The target was a DUF1307 domain-containing protein from Erysipelotrichales bacteria, or possibly one domain of that protein. Its binding site combined helical stretches with nearby strands and loops, presenting a mix of aromatic, aliphatic and charged side chains to an 83-residue minibinder.

Target sequence: MRDDTKPILNYRSDRMKKRILGVLLLMIVSGCTQKEKKVIEQITCKGTLQDTSITTTLKAENNQIQEQSILLQSDYAAYGYSDKQMAACIKERQKEYSKIKGLQYEAFVSGKKFMQKLHFDLRNVNAQELKDMDFLTAANTSDFVLDKAVAVYESQGLVCTTD

Starting binder: MVTEQEEAGYEYFLWQFGGRLQRRFDRQADRFVERNFPDLDEEQREELYAALFKLFLLERGGTEEEKREYLERFERYLEELRR

Structure prediction before any mutation:
């Protein structure tokens, strides 16, 4: 009668499955079509998601994003983590991310602030690798298309401006 | 027995570091909970996971003093939980 009817092994994944780096990179499902003169556009979106300040810059050619930079800042003073604990976690993440093609990742802590800087060369990424590293989800249908990415960011409360 | 600060810290960590690191923690925590406290309700389970997460982080840069202080509190919490 009283057995493990609750999915203990899935408990945390069902309740805590989103992370900030998993919602910021939006991948295109299909290829692009180019016919006219090259149109270069750079858009910067800024805002806050939960406890994290975000600045992301999208550089696109003919509405297809070619490069994306992401700057994240959060304050962990209220959470009781030491800088040393955070640095250890960052070091593990840096090892993992150093293997990802098309990604440059830098992160550090200073004054109870956690700073992360990412640069994606989207021309050189491997989509399956990004999925395996939890940067992309199967449900994400807005893929590297500038107009759609901007619309998603604005729906999340970010303010986007053309550079 | 997890403070409000520690609960918020757990959620902050998942938001920042989720993915592979979080899955490693989850596997370790799931094994501990399944073996030792299989019958907890949801609120108790969430609190235990947050407490286990703090241990996970103390192994990554905690001082011996921080570890000792937390383990004393954690052991008292586990004794209460066993009742």
């Amino acid at each position: 009668m009283r057995d493990d009817t609750k999915p203990i092994l899935n408990y945390r994944s069902d309740r805590m499955k989103k992370r900030i780096l998993g919602v910021l990179l939006l991948m295109i499902v299909s290829g692009c079509t180019q016919k006219e003169k090259k149109v270069i556009e750079q858009i910067t979106c800024k805002g806050t998601l939960q406890d994290t300040s975000i600045t992301t810059t999208l550089k696109a050619e003919n509405n297809q994003i070619q490069e994306q930079s992401i700057l994240l800042q959060s304050d962990y003073a209220a959470y009781g983590y030491s800088d040393k604990q955070m640095a250890a976690c960052i070091k593990e993440r840096q090892k993992e991310y150093s293997k990802i093609k098309g990604l440059q990742y830098e992160a550090f802590v200073s004054g109870k602030k956690f700073m992360q800087k990412l640069h994606f060369d989207l021309r050189n990424v491997n989509a399956q690798e990004l999925k395996d590293m939890d940067f992309l989800t199967a449900a994400n249908t807005s893929d590297f298309v500038l107009d759609k990415a901007v619309a998603v960011y604005e729906s999340q409360g970010l303010v986007c401006t053309t550079d | 027995m997890v403070t409000e600060q520690e609960e918020a810290g757990y959620e902050y960590f998942l938001w920042q570091f989720g993915g592979r690191l979080q899955r490693r923690f989850d596997r370790q925590a799931d094994r501990f909970v399944e073996r030792n406290f299989p019958d907890l309700d949801e609120e108790q389970r969430e609190e235990l996971y947050a407490a286990l997460f703090k241990l996970f982080l103390l192994e990554r840069g905690g001082t011996e003093e921080e570890k000792r202080e937390y383990l004393e509190r954690f052991e008292r919490y586990l004794e209460e939980l066993r009742r």

All structures and outcomes described here were predicted by a model, and none was measured in an experiment.

In the starting complex, the binder's first helix lay along target Y76, Y79 and Y81 and reached the strand residues T52, S74 and Q116. Binder F17, in the following loop, sat among hydrophobic side chains, while the second and third helices brought arginines to the target's acidic residues. Each mutant was made from, and compared with, the best design up to that point, called the template.

## Mutant 1: E42F

Binder E42, in the third helix, only grazed target K6. Replacing it with phenylalanine left predicted affinity essentially unchanged, so the starting design remained the template.

The new ring rested on target I8. Elsewhere, binder Q16 gained a hydrogen bond to target S74, and binder D26 a salt bridge with target R15. These additions brought no clear benefit, and a hydrophobic contact at the rim may have been too exposed to matter much.

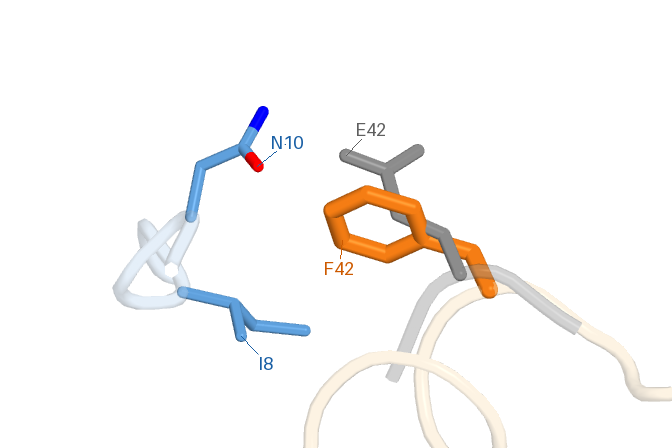
E42F near target I8 and N10, with the old binder laid onto the new pose, the old side chain in gray, the new one in orange and target residues in blue. Dashes in these pictures mark polar contacts in a single prediction; the description keeps to bonds found in a majority of the models.

## Mutant 2: R60M

Binder R60, also in the third helix, lay against target E92 and formed a salt bridge with it. With methionine in its place, the modelled interaction got stronger, and R60M entered the template.

M60 made only light contact with target A88 and C89, but binder L21 now packed against target E92, and binder L57 against target Q85. A flexible, uncharged side chain may have let this face settle more closely onto the target helix. The lost salt bridge was perhaps dispensable because binder R24 had also been paired with E92 from the start.

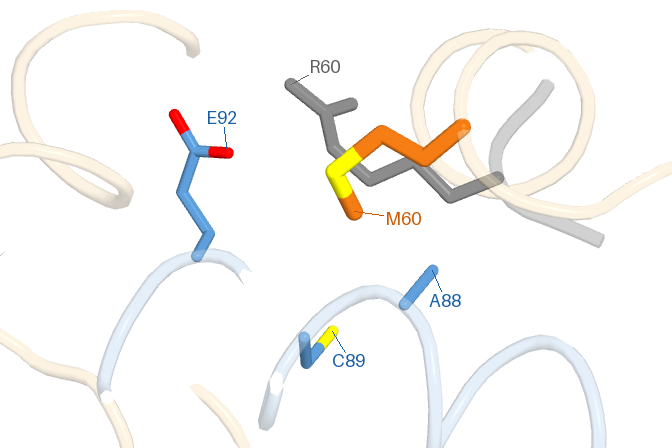
R60M beside target A88, C89 and E92.

## Mutant 3: F17W

Binder F17 nestled among target M86, C89, I90, R93 and F114, with a backbone hydrogen bond to R93. Enlarging it to tryptophan was predicted to weaken binding severely, and the mutation was dropped.

The model could no longer place the binder with confidence, so there were no reliable new contacts to read. A plausible explanation is that phenylalanine already filled the pocket, leaving no room for the larger indole ring and its polar NH.

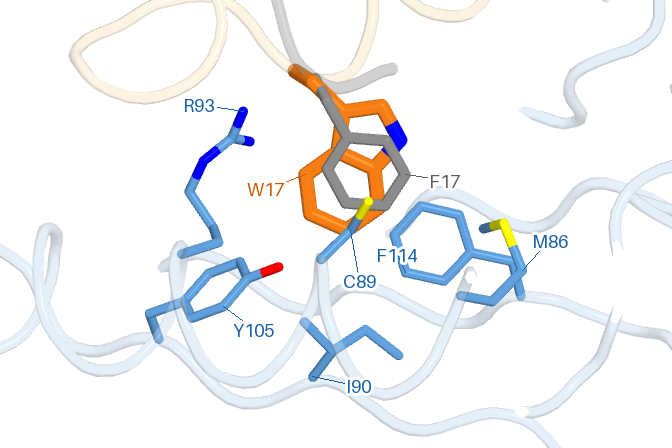
F17W with target M86, C89, I90, R93, Y105 and F114.

## Mutant 4: W15I

Binder W15, in the first helix, spread across target K18, R19, I20, V23, L49 and Q50. It also hydrogen-bonded to target T52 and made a backbone-to-backbone hydrogen bond with I20. The change to isoleucine was expected to enhance affinity, and it joined R60M in the template.

I15 kept the backbone bond and packed against just I20 and Q50. Binder Y10 gained a hydrogen bond to target R15, binder L14 leaned on that same arginine, and binder L57 added a backbone hydrogen bond to target Q85. A few contacts disappeared, including the packing of binder Y12 on target D51 and a backbone bond from binder G18 to target R19. Tryptophan touched more of the target, but its bulk may have kept neighbouring residues from seating well.

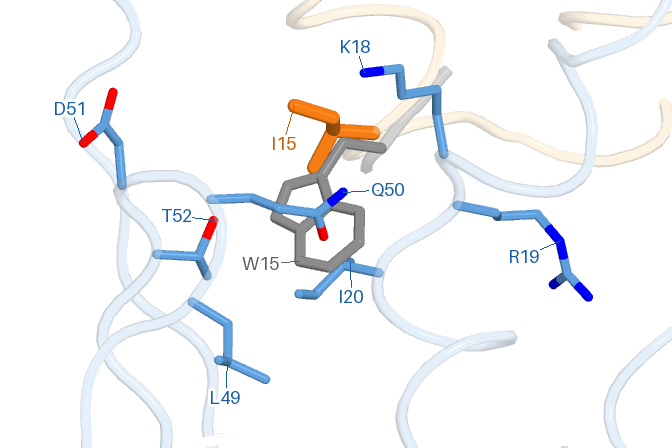
W15I among target K18, R19, I20, L49, Q50, D51 and T52.

## Mutant 5: I15A/G18F

This mutant shortened binder I15, which contacted target I20 and Q50, and put a ring on binder G18, a loop residue with a backbone hydrogen bond to target R93. The pair made the binder far less likely to bind, by the model, and neither mutation was kept.

No dependable pose emerged. Alanine could have removed useful packing, or phenylalanine could have crowded the loop, and this mutant alone could not separate the two effects.

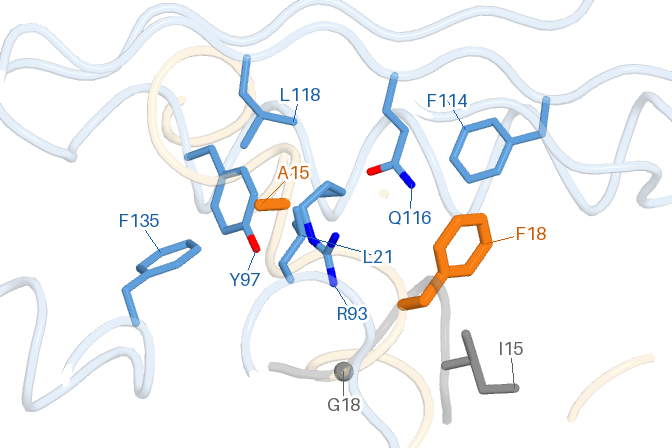
I15A/G18F laid onto the template's pose, with target residues including R93, Y97, F114 and Q116.

## Mutant 6: G18A

Here binder G18, with its backbone bond to target R93, received only a methyl group. Predicted affinity fell sharply, and the template kept its glycine.

The binder again lacked a well-defined position on the target. Such a large response to so small an addition suggests that the loop needed either a backbone conformation that glycine adopts easily or a very close approach to the target.

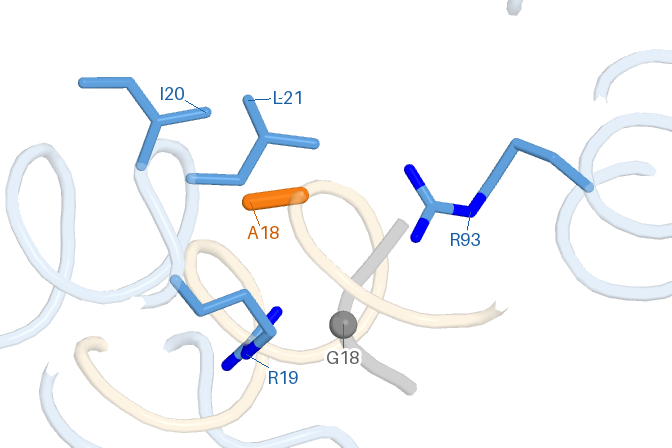
G18A laid onto the template's pose, near target R19, I20, L21 and R93.

## Mutant 7: F13E

Binder F13, in the first helix, had only slight contact with target Y81 and C89 in this template. Glutamate there made the modelled interaction much weaker and was not carried forward.

The prediction gave no trustworthy complex, and the old side chain's sparse contacts do not explain so large a loss. F13 may have supported the binder's own core, or a charge may have been costly so close to a hydrophobic patch.

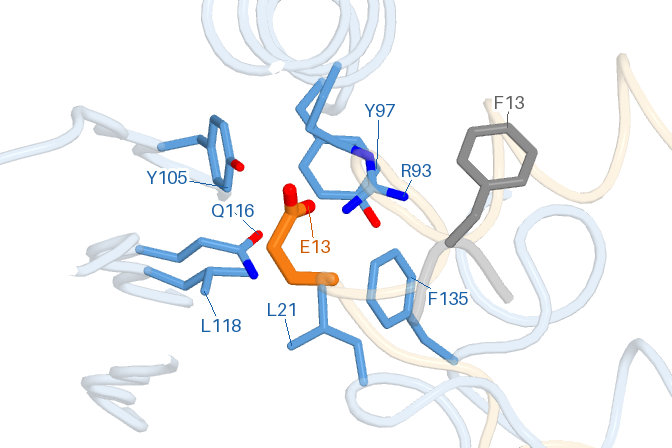
F13E laid onto the template's pose, with target residues including L21, R93, Y97 and Y105.

## Mutant 8: G18L

Leucine was next to replace binder G18, whose link to target R93 ran through the backbone. This was expected to reduce affinity greatly, so the template stood.

The model found no convincing arrangement for the complex. Leucine offered more hydrophobic surface than alanine, but that would be of little use if the loop could not accommodate a side chain in the first place.

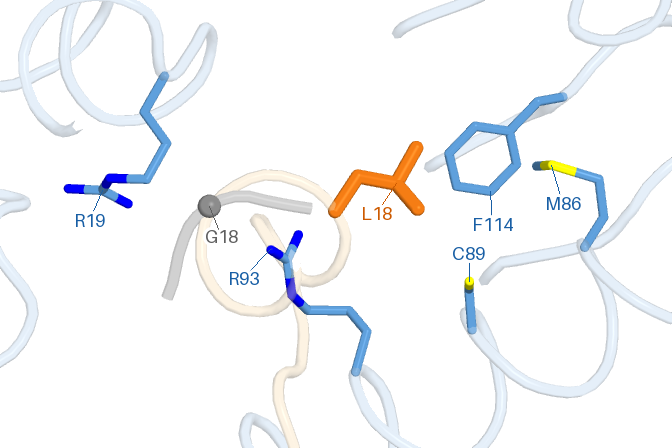
G18L laid onto the template's pose, among target R19, M86, C89, R93 and F114.

## Mutant 9: Q22F

Binder Q22, in the second helix, brushed target R15 and M16. Phenylalanine at this position was predicted to weaken binding, and glutamine stayed.

The binder shifted, with F22 packing against target C89, E92 and R93, a different part of the site. Binder F13 gained packing on target Y81 and M86, and binder Q5 a hydrogen bond to the backbone of target A78. However, binder I15 lost both its packing and its backbone bond with target I20, and Q5 left target G80. The ring seems to have found a hydrophobic partner at the expense of a better overall fit.

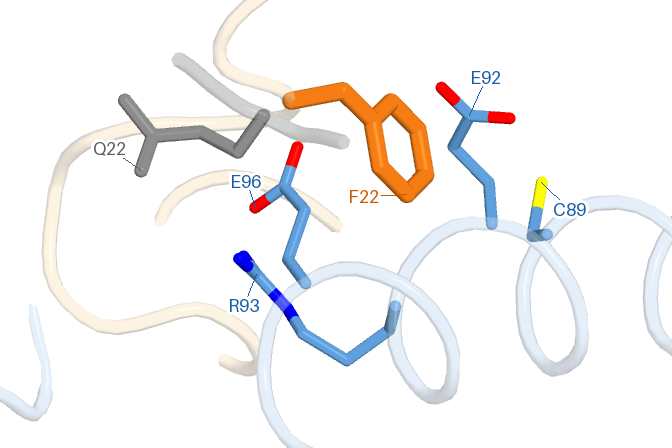
Q22F with the old binder laid onto the new pose, beside target C89, E92, R93 and E96.

## Mutant 10: M1L/I15A

Binder M1 had no consistent contact with the target, whereas binder I15 packed against target I20 and Q50 and shared a backbone bond with I20. Changing them to leucine and alanine left the binder much less likely to bind, by the model. Both mutations were discarded.

No reliable pose was obtained. I15A is the likelier cause, since it sat at the interface and also appeared in mutant 5, but it was never tested alone.

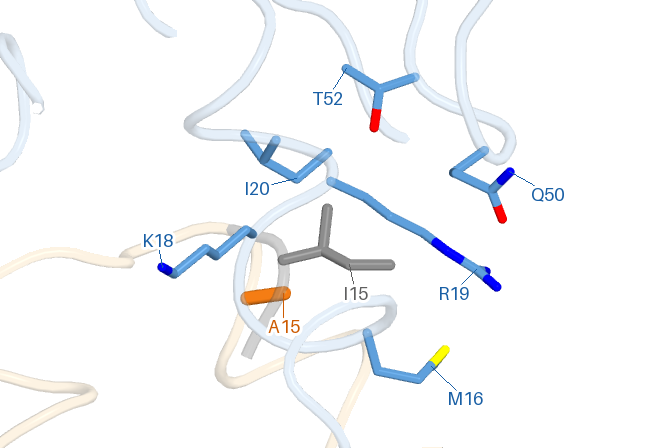
I15A with target M16, K18, R19, I20, Q50 and T52.

## Mutant 11: E4Y/F13K

Both mutations lay in the first helix, where binder E4 had no stable target partner and binder F13 lightly touched target Y81 and C89. The modelled interaction became far weaker, leaving the template as it was.

The binder's placement was too uncertain to interpret. Taken with F13E, the result suggests that position 13 tolerated neither sign of charge, although a contribution from E4Y cannot be excluded.

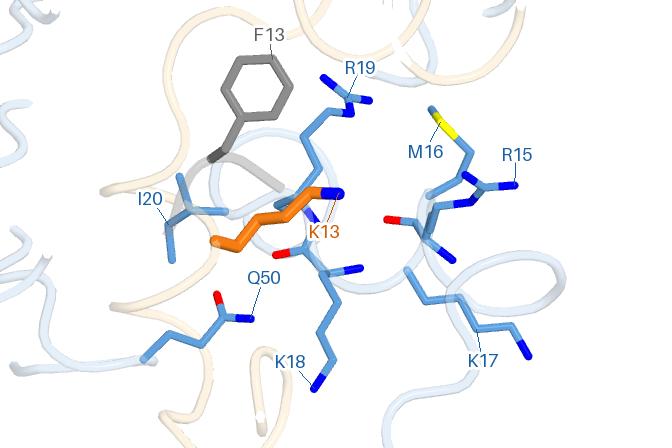
F13K laid onto the template's pose, near target R15 through I20 and Q50.

## Mutant 12: I15R/D26E

Binder I15, in contact with target I20 and Q50, became arginine. Binder D26, which lay against target R15 in a salt bridge from the second helix, became glutamate. Together they were predicted to strengthen binding, and both passed into the template.

The binder's new R15 preserved the backbone bond to target I20 and the packing on Q50. Binder E26 paired with target R12, while binder E46 formed a salt bridge with target R15, which lost its hydrogen bond to binder Y10.

Arginine's long, flexible stem may have supplied packing that alanine could not, without the rigid breadth of tryptophan. Glutamate's extra reach may have spread the binder's negative charges better over the target's arginines. Neither mutation was tested separately, so the credit belongs to the pair.

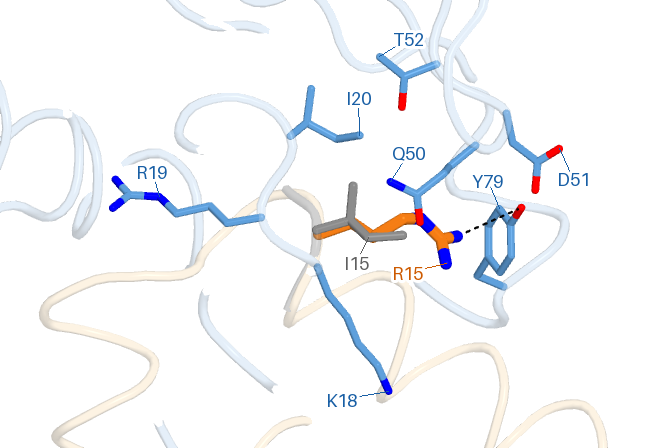
I15R among target K18, R19, I20, Q50, D51, T52 and Y79.

## Mutant 13: R20G

Binder R20, in the second helix, rested on target E96 and made a backbone hydrogen bond to it. Removing the side chain made little difference to expected affinity, and the template retained arginine.

G20 kept the backbone bond, and binder E26 gained a salt bridge with target R15. The arginine side chain apparently contributed little, or the new salt bridge offset its loss.

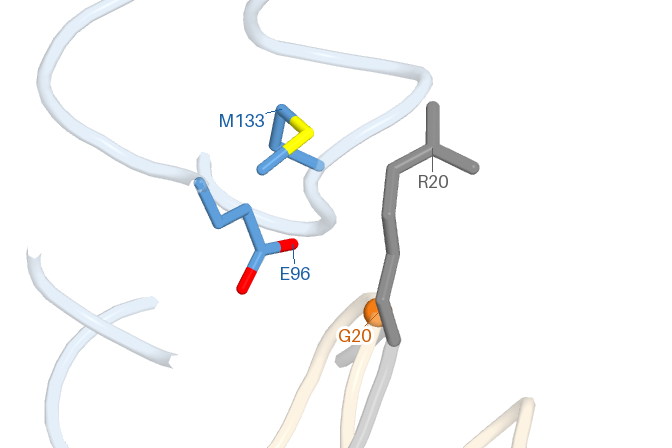
R20G beside target E96 and M133.

## Mutant 14: G18M/G61A

Two loop glycines of the binder changed together: G18, with its backbone bond to target R93, and G61, which skimmed target S82, K84 and Q85. The model predicted a steep drop in affinity, and both glycines were retained.

There was no credible pose to inspect. Earlier results at position 18 make G18M a sufficient explanation, but the effect of G61A remained unknown.

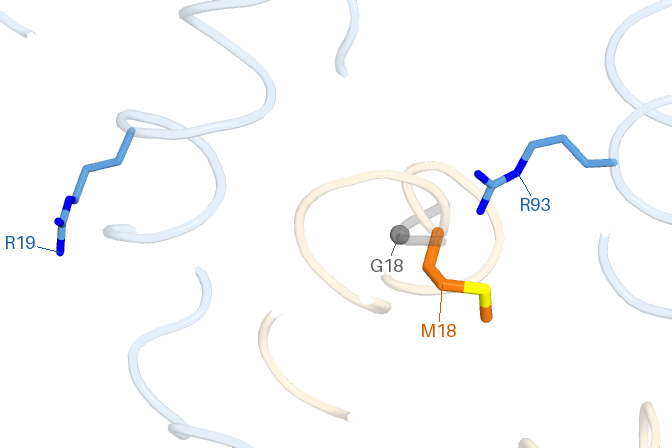
G18M near target R19 and R93.

## Mutant 15: G18R

This mutant put a long, positively charged side chain on binder G18, the backbone partner of target R93. It was predicted to weaken binding greatly and was set aside.

R18 formed a salt bridge with target D134, but in a shifted pose. Binder F13 lost its backbone bond to target Y81, binder R15 its backbone bond to target I20, and binder E26 its salt bridge with target R12. As with the other substitutions here, a side chain seemed incompatible with the original fit, and the new charge pair did not compensate.

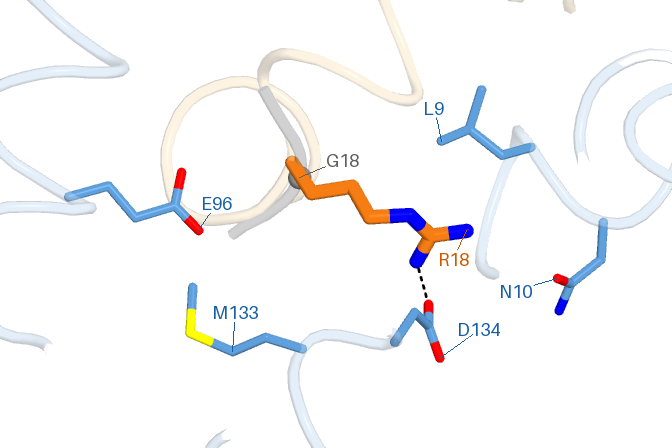
G18R with the old binder laid onto the new pose, showing target L9, N10, E96, M133 and D134.

## The best design

The best design was mutant 12, which carried W15R/D26E/R60M relative to the start. It had a confidently modelled interface and was predicted to bind far more strongly than the starting binder.

Final binder: MVTEQEEAGYEYFLRQFGGRLQRRFERQADRFVERNFPDLDEEQREELYAALFKLFLLEMGGTEEEKREYLERFERYLEELRR

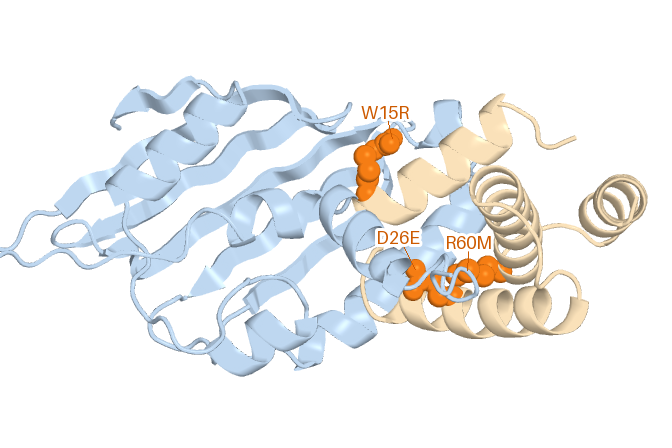
The whole final complex, with the target in pale blue, the binder in pale orange and side chains that differ from the start as orange spheres.

## What this target wants from a binder

The predictions favored an interface centred on the binder's first helix and the loop after it. Binder F17 filled the pocket formed by target M86, C89, I90, R93 and F114, where tryptophan fared badly. Position 18 favored glycine over every replacement tried, and position 13 favored phenylalanine over charged residues. Binder Y12 lay among the target's tyrosines and binder Q16 hydrogen-bonded to target T52 and Q116, though neither was mutated.

At binder position 15, the model preferred isoleucine to tryptophan, and arginine did better still when accompanied by D26E. All three kept the backbone bond to target I20, while both mutants containing alanine there lost a reliable pose. Around the edges, the favored design placed acidic binder residues at 11, 26 and 46 against target R12 and R15, kept binder R24 paired with target E92, and set an uncharged methionine at 60 beside target A88 and C89.

Binder positions 20 and 42 tolerated the changes tried without gaining from them. The predictions argued against crowding the loop at 17 and 18, putting charge at 13, or buying a new contact at the price of a shifted pose, as Q22F and G18R did.